Engineer: The starting design is a nanobody against a DUF4332 domain-containing protein from Cyanobacteriota.

Target: MQNLDRSPQTKILSKNWQIGELPGLNSQEQAQLAQLGISTTLQLLQQCRTTTQKQALATRLRVRVENVNKWVALADLARIPSVGCQYCGVLLHTGIISVAQLAQTPLHRLHQQILRLQVATFQRRDLCPSRSEIQGWINQARSLVSHS

Nanobody: QVQLVETGGGLVQPGGSLRLSCTASGFTFSDANFRWVRQAPGKGLEWLSGIEPGDGTTTYADSVKGRFTISRDNAKNTLYLQMNSLQPDDTAVYFCAAIVEVYDPLVGFPVPGDYWGQGTQVTVSS

A model of the two together, with the target as the first chain:
């Protein structure tokens, strides 16, 4: 009875990004990750599947494991093609830390939180996504969760 | 649990003054970036003023600069907005907002949050 790949719609795939596109990484951190063979967001996720792997990476980079945990959360959210590196940071600031959590988030609450965030920071440069774009994020998150 | 509660709204005549208060709990008050935002009837949200943690640098929207003053009292966990020379166009619901990192052990890193009060009505009318 197991059919994990069955879908009535077009299956979406995780989006991959150069690691330097991930928000919150400085140039030194990018260079250190590249020296360890991590040049993309999917490579980061591959090397950080477990708590032990995250701690090992943090030790090698001489950073707090909390920094690695944050980068992984951003990289996970960026897998959603319509979110990407453009909106993963916005989602984090609304308290969403994973694709699984986004898949469970009500549209109206998320849209309100994003609008408030943009106003509170009066110099925001990000575009305010429409209600339909945010619904698209949630739908793609649900698709990724169902195929993982 | 983060809470922000605005008080001090009410009815005031044109040219009058009013001081709004925002009491805060559930986070380290001195660490937050605080904002005042208003919403006039039938209009969108309008940022008014902000105060930074640490040195307390303040900023103001052009529409209120010179008339409004943001301040805080860390001992009382209270943010203030002194509003002078009020005009009918200042009629709105006024919100305080705090941008602060909150550690949640289930998450495993401090997460920036954007927290808002429920607002207080200010009506400027003769």

How does it sit?

Analyst: The structures and effects here are all computed, with none measured experimentally. Numbering runs sequentially along each chain, without an antibody scheme.

The binder's CDR3 loop supplies much of the interface. Its F109 nestles among target residues E66, N69, K70, A73 and L92, all in helices, while the backbone of G108 hydrogen-bonds to target N69. Binder V107 meets target I97, P112 meets target H93, and I99 lies against target A120 and T121. Binder D114 and R35, the latter in CDR1, hydrogen-bond to the target backbone at L117 and A120, respectively. From the framework, V37 and L45 touch target V119, and W116 rests on target R116.

Engineer: What does D114→L do in the binder?

Analyst: It is predicted to be helpful. Leucine gives up the hydrogen bond to target L117 but still touches that residue, and adds target R116 and A120. This helical patch probably offers more to a nonpolar side chain than to a carboxylate, which is costly to take out of water. The mutant becomes the template, the best design so far, on which further mutations are made.

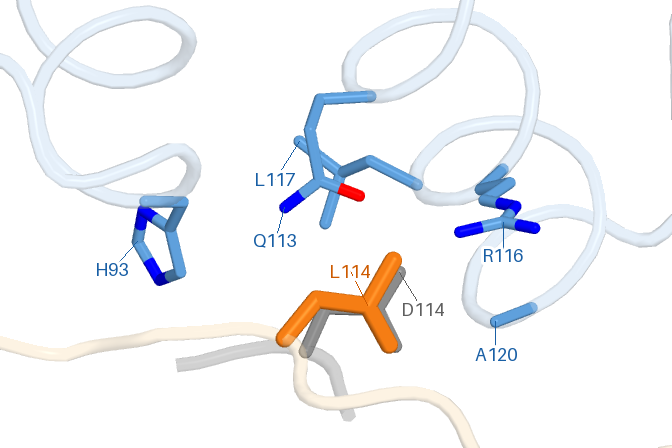
D114→L near target R116, L117 and A120, with the old side chain gray, the new one orange and target residues blue. Each close-up shows one of several predicted models, with close polar atoms joined by dashes; the text goes by what most predictions agree on, which may be fewer bonds.

Engineer: And E101→Q/G108→S, both in CDR3?

Analyst: By the model, this mutant is far less likely to bind. In the template, E101 has no lasting contact with the target, while G108 bonds to target N69. The mutant cannot be placed reliably, so there are no new contacts to interpret, and neither mutation can be blamed alone.

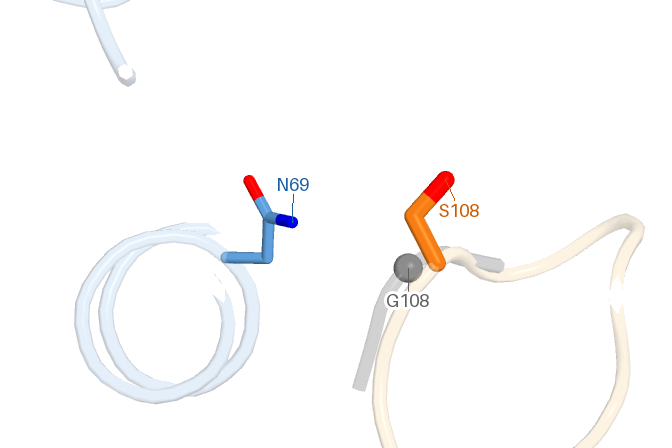
G108→S beside target N69.

Engineer: How about G113→L?

Analyst: The prediction is that it is very helpful. Glycine at this CDR3 position only grazes target H93, whereas leucine lies against it. The added side chain plausibly covers part of the histidine ring, and may also make the loop less floppy. L113 joins L114 in the template.

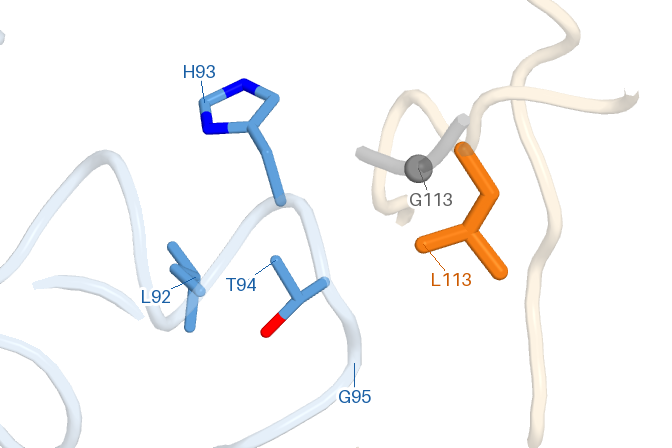
G113→L with target L92, H93, T94 and G95.

Engineer: What comes of R35→G/L113→V?

Analyst: The pair is predicted to be harmful. Position 35 loses its hydrogen bond and contact with target A120, and binder L114 loses A120 too. Valine at 113 touches target G95 instead of H93. There are gains: binder I99 meets target T121, V111 meets target I97, and the P112 backbone bonds to target H93. They evidently fall short, though the two mutations' effects cannot be separated. The template stays.

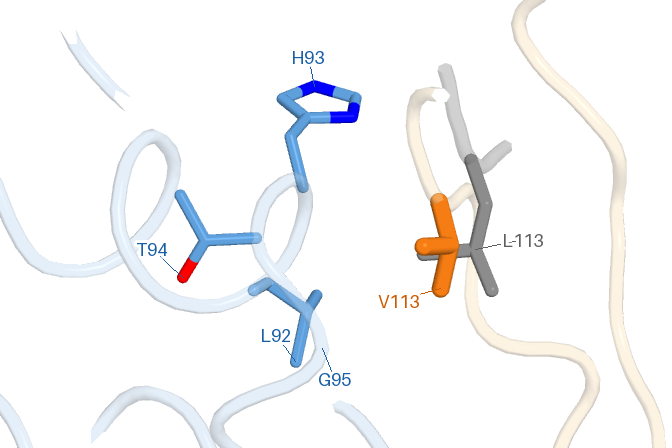
L113→V with target H93 and G95 and their neighbours.

Engineer: Does Y103→H change anything?

Analyst: It is predicted to be harmless, with no real gain, so the template keeps tyrosine. This CDR3 residue only brushes target E66, and histidine makes no consistent contact. There seems to be little to lose here.

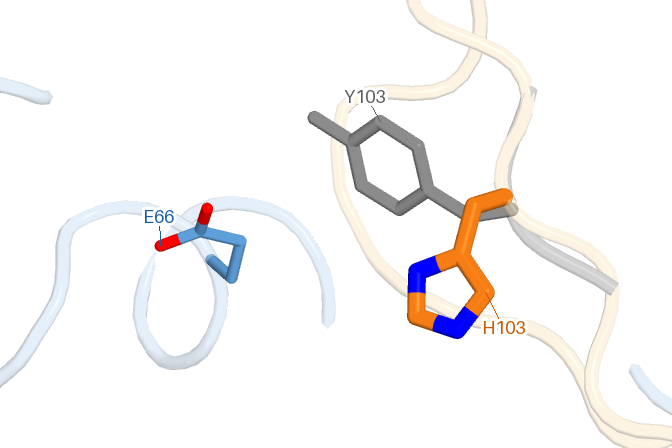
Y103→H and target E66.

Engineer: What about L106→E/P112→A?

Analyst: That mutant is more likely to bind, by the model. Position 106 in CDR3 has no stable contact as either leucine or glutamate. At 112, proline's packing against target H93 gives way to a backbone hydrogen bond with it. Removing the proline ring relaxes the backbone and frees an amide NH, which may allow a better fit, but neither mutation appears alone to settle the credit. Both enter the template.

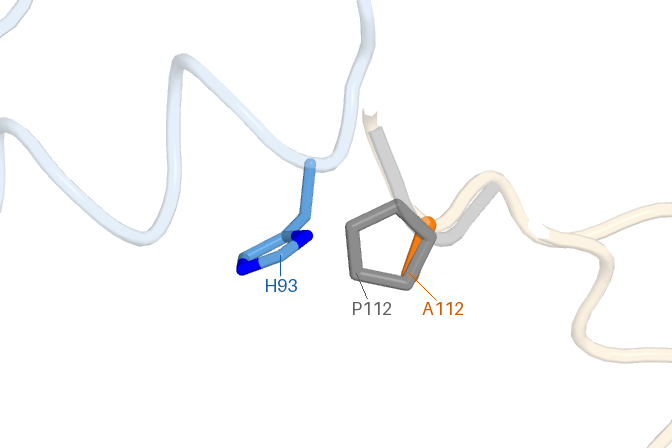
P112→A next to target H93.

Engineer: How does F109→K fare?

Analyst: It is predicted to be very harmful and is dropped. The phenyl ring fits between target A73, L92 and the polar E66, N69 and K70, while the lysine mutant has no dependable binding arrangement. A flexible, charged chain is probably a poor substitute for a flat hydrophobic ring, even with acidic E66 nearby.

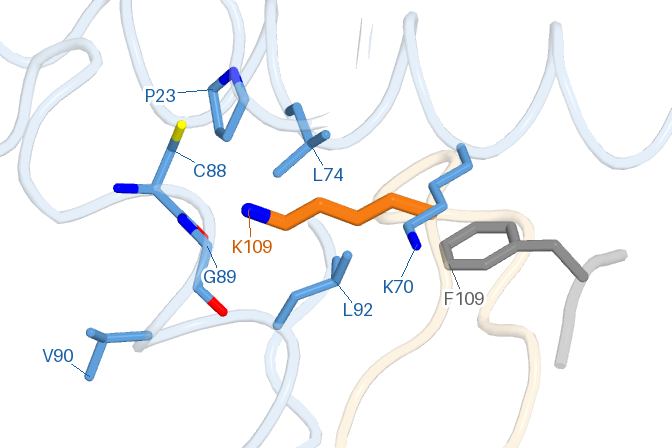
F109→K laid onto the template's pose, with target residues including K70, L74 and L92.

Engineer: And next door, G108→R?

Analyst: The model makes this one less likely to bind, so glycine stays. The backbone hydrogen bond to target N69 survives, and binder R35 gains packing against target A120, so the contacts don't explain the decline. Perhaps the loop needs glycine's small size or backbone freedom.

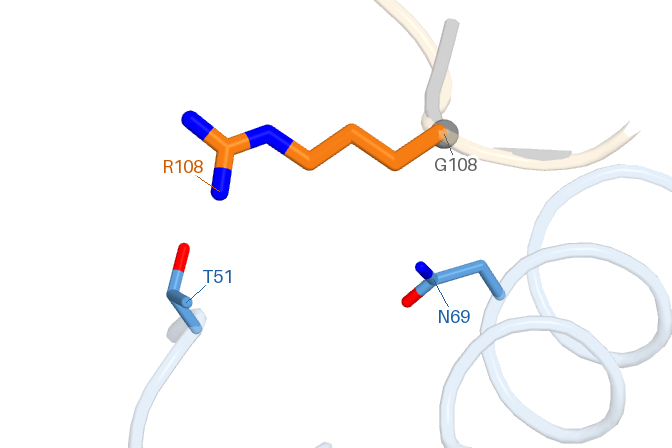
G108→R with target T51 and N69.

Engineer: What happens with G108→A/L113→T?

Analyst: Binding becomes far less likely, by the model, and neither is kept. Alanine retains the backbone bond to target N69, but threonine only skims target H93, where leucine sits firmly. That fits the earlier benefit of G113→L, since threonine is shorter and more polar. Losing glycine at 108 may contribute as well.

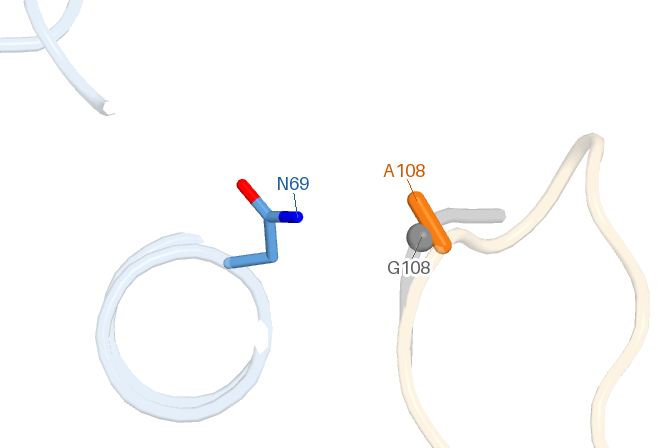
G108→A beside target N69.

Engineer: Back at 103, what does Y103→N do?

Analyst: This mutant is about as likely to bind as the template, by the model, and is not carried forward. The faint touch on target E66 disappears, while binder R35 settles against target A120, and V111 against target L92 and H93. As with histidine, the tyrosine seems dispensable.

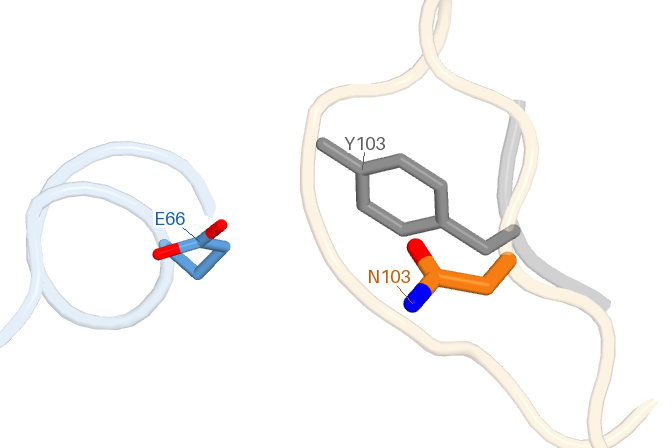
Y103→N and target E66.

Engineer: And F109→R?

Analyst: Arginine is predicted to be very harmful, so phenylalanine remains. In place of the ring's contacts from target E66 across to L92, there is no trustworthy placement of the binder. Arginine has a flat end group, but like lysine it is charged, which suggests this site prefers a nonpolar occupant.

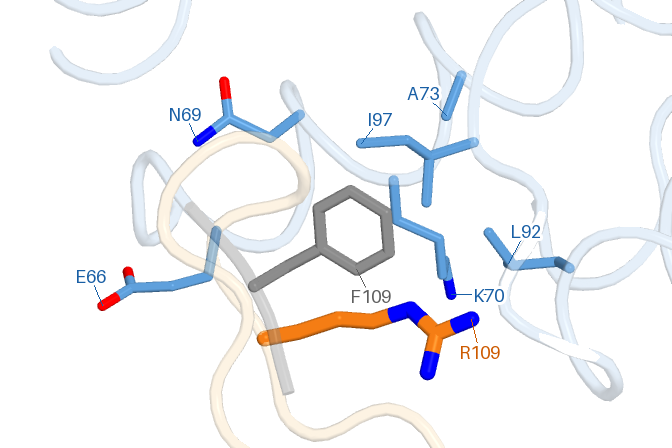
F109→R among target E66, N69, K70, A73 and L92.

Engineer: What does L114→F give?

Analyst: A mutant less likely to bind, by the model. Phenylalanine keeps target L117 and A120 but loses R116, which the original aspartate does not reach either. Hydrophobicity alone appears insufficient, and leucine's branched shape may fit this helix better. The template keeps it.

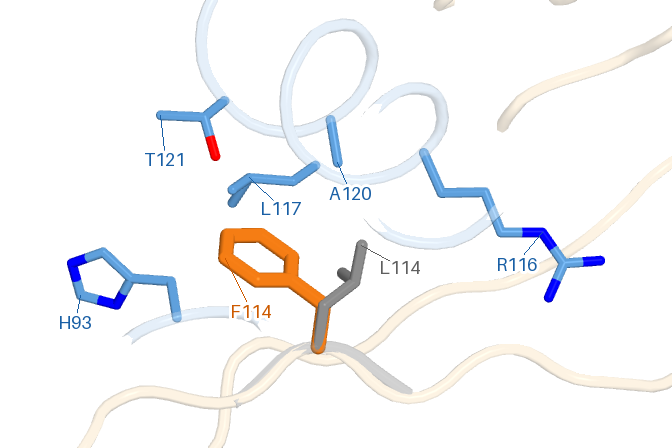
L114→F near target R116, L117, A120 and T121.

Engineer: How about F109→G/V111→Y?

Analyst: Together they are predicted to be very harmful, and both are discarded. Glycine at 109 merely grazes target E66 and N67, and binder G108 loses its bond to target N69. Tyrosine at 111 leans on target L92, where valine only brushes L92 and H93, and binder R35 gains contact with target A120. An aromatic ring further along the loop apparently cannot replace F109, though the tyrosine's own effect is unknown.

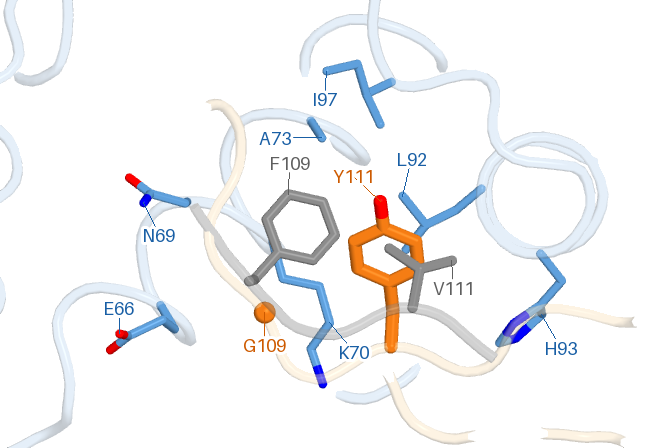
F109→G/V111→Y with target residues including E66, N69, L92 and H93.

Engineer: What is the effect of G108→N?

Analyst: It is harmful in the prediction and is not adopted. The backbone still bonds to target N69, while binder R35 and V111 gain contacts with target A120 and L92. Again the contacts give no explanation, but the result agrees with the idea that a side chain fits poorly here.

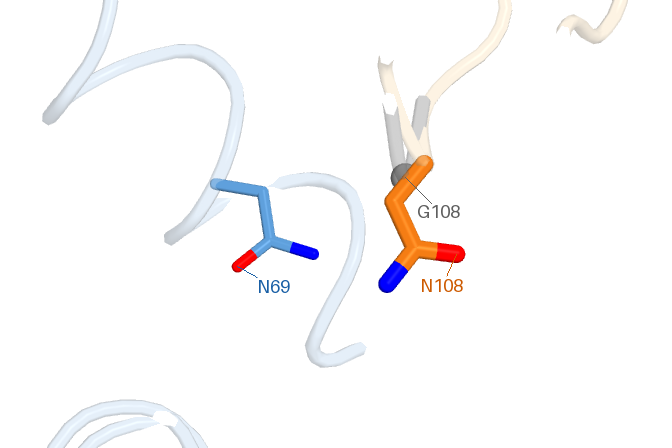
G108→N beside target N69.

Engineer: And V107→S?

Analyst: By the model, serine leaves the nanobody less likely to bind. Both residues touch I97 in a target loop, and binder V111 gains target L92 and H93, so no lost contact accounts for it. A small polar side chain is presumably a poorer partner for isoleucine than valine, which stays.

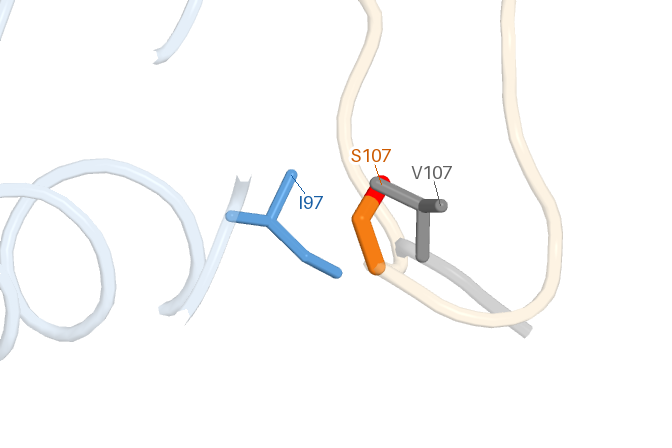
V107→S against target I97.

Engineer: Which design is best overall?

Analyst: The template carrying L106→E/P112→A/G113→L/D114→L. By the model, it is far more likely to bind than the starting design, and its interface is predicted with confidence.

Its sequence: QVQLVETGGGLVQPGGSLRLSCTASGFTFSDANFRWVRQAPGKGLEWLSGIEPGDGTTTYADSVKGRFTISRDNAKNTLYLQMNSLQPDDTAVYFCAAIVEVYDPEVGFPVALLYWGQGTQVTVSS

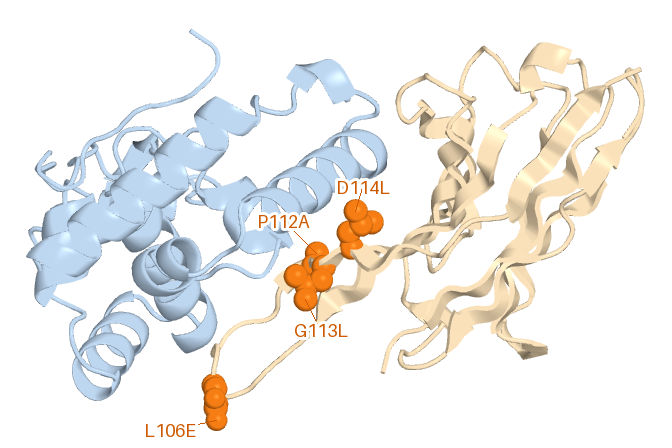
The whole final complex, with the target pale blue, the binder pale orange and side chains that differ from the start as orange spheres.

Engineer: So what does this target want from a binder?

Analyst: The predictions favor a CDR3 that combines well-fitted nonpolar side chains with backbone hydrogen bonds. That means phenylalanine at 109 among the target's helical residues around A73 and L92, leucine at 113 on target H93, leucine at 114 against target R116, L117 and A120, and valine at 107 on target I97. Glycine is preferred at 108, whose backbone bonds to target N69. Alanine at 112 bonds to target H93, though its benefit is seen only alongside binder E106.

Outside that loop, the best design keeps R35 bonded to target A120, and its framework V37, L45, W47 and W116 cover the target around R116, V119 and Q123. Binder position 103 tolerates histidine or asparagine. The predictions argue against a positive charge or loss of the ring at 109, a side chain at 108, serine at 107, and aspartate or phenylalanine at 114. Smaller residues at 113 also look unfavorable, although valine and threonine appear only with other mutations.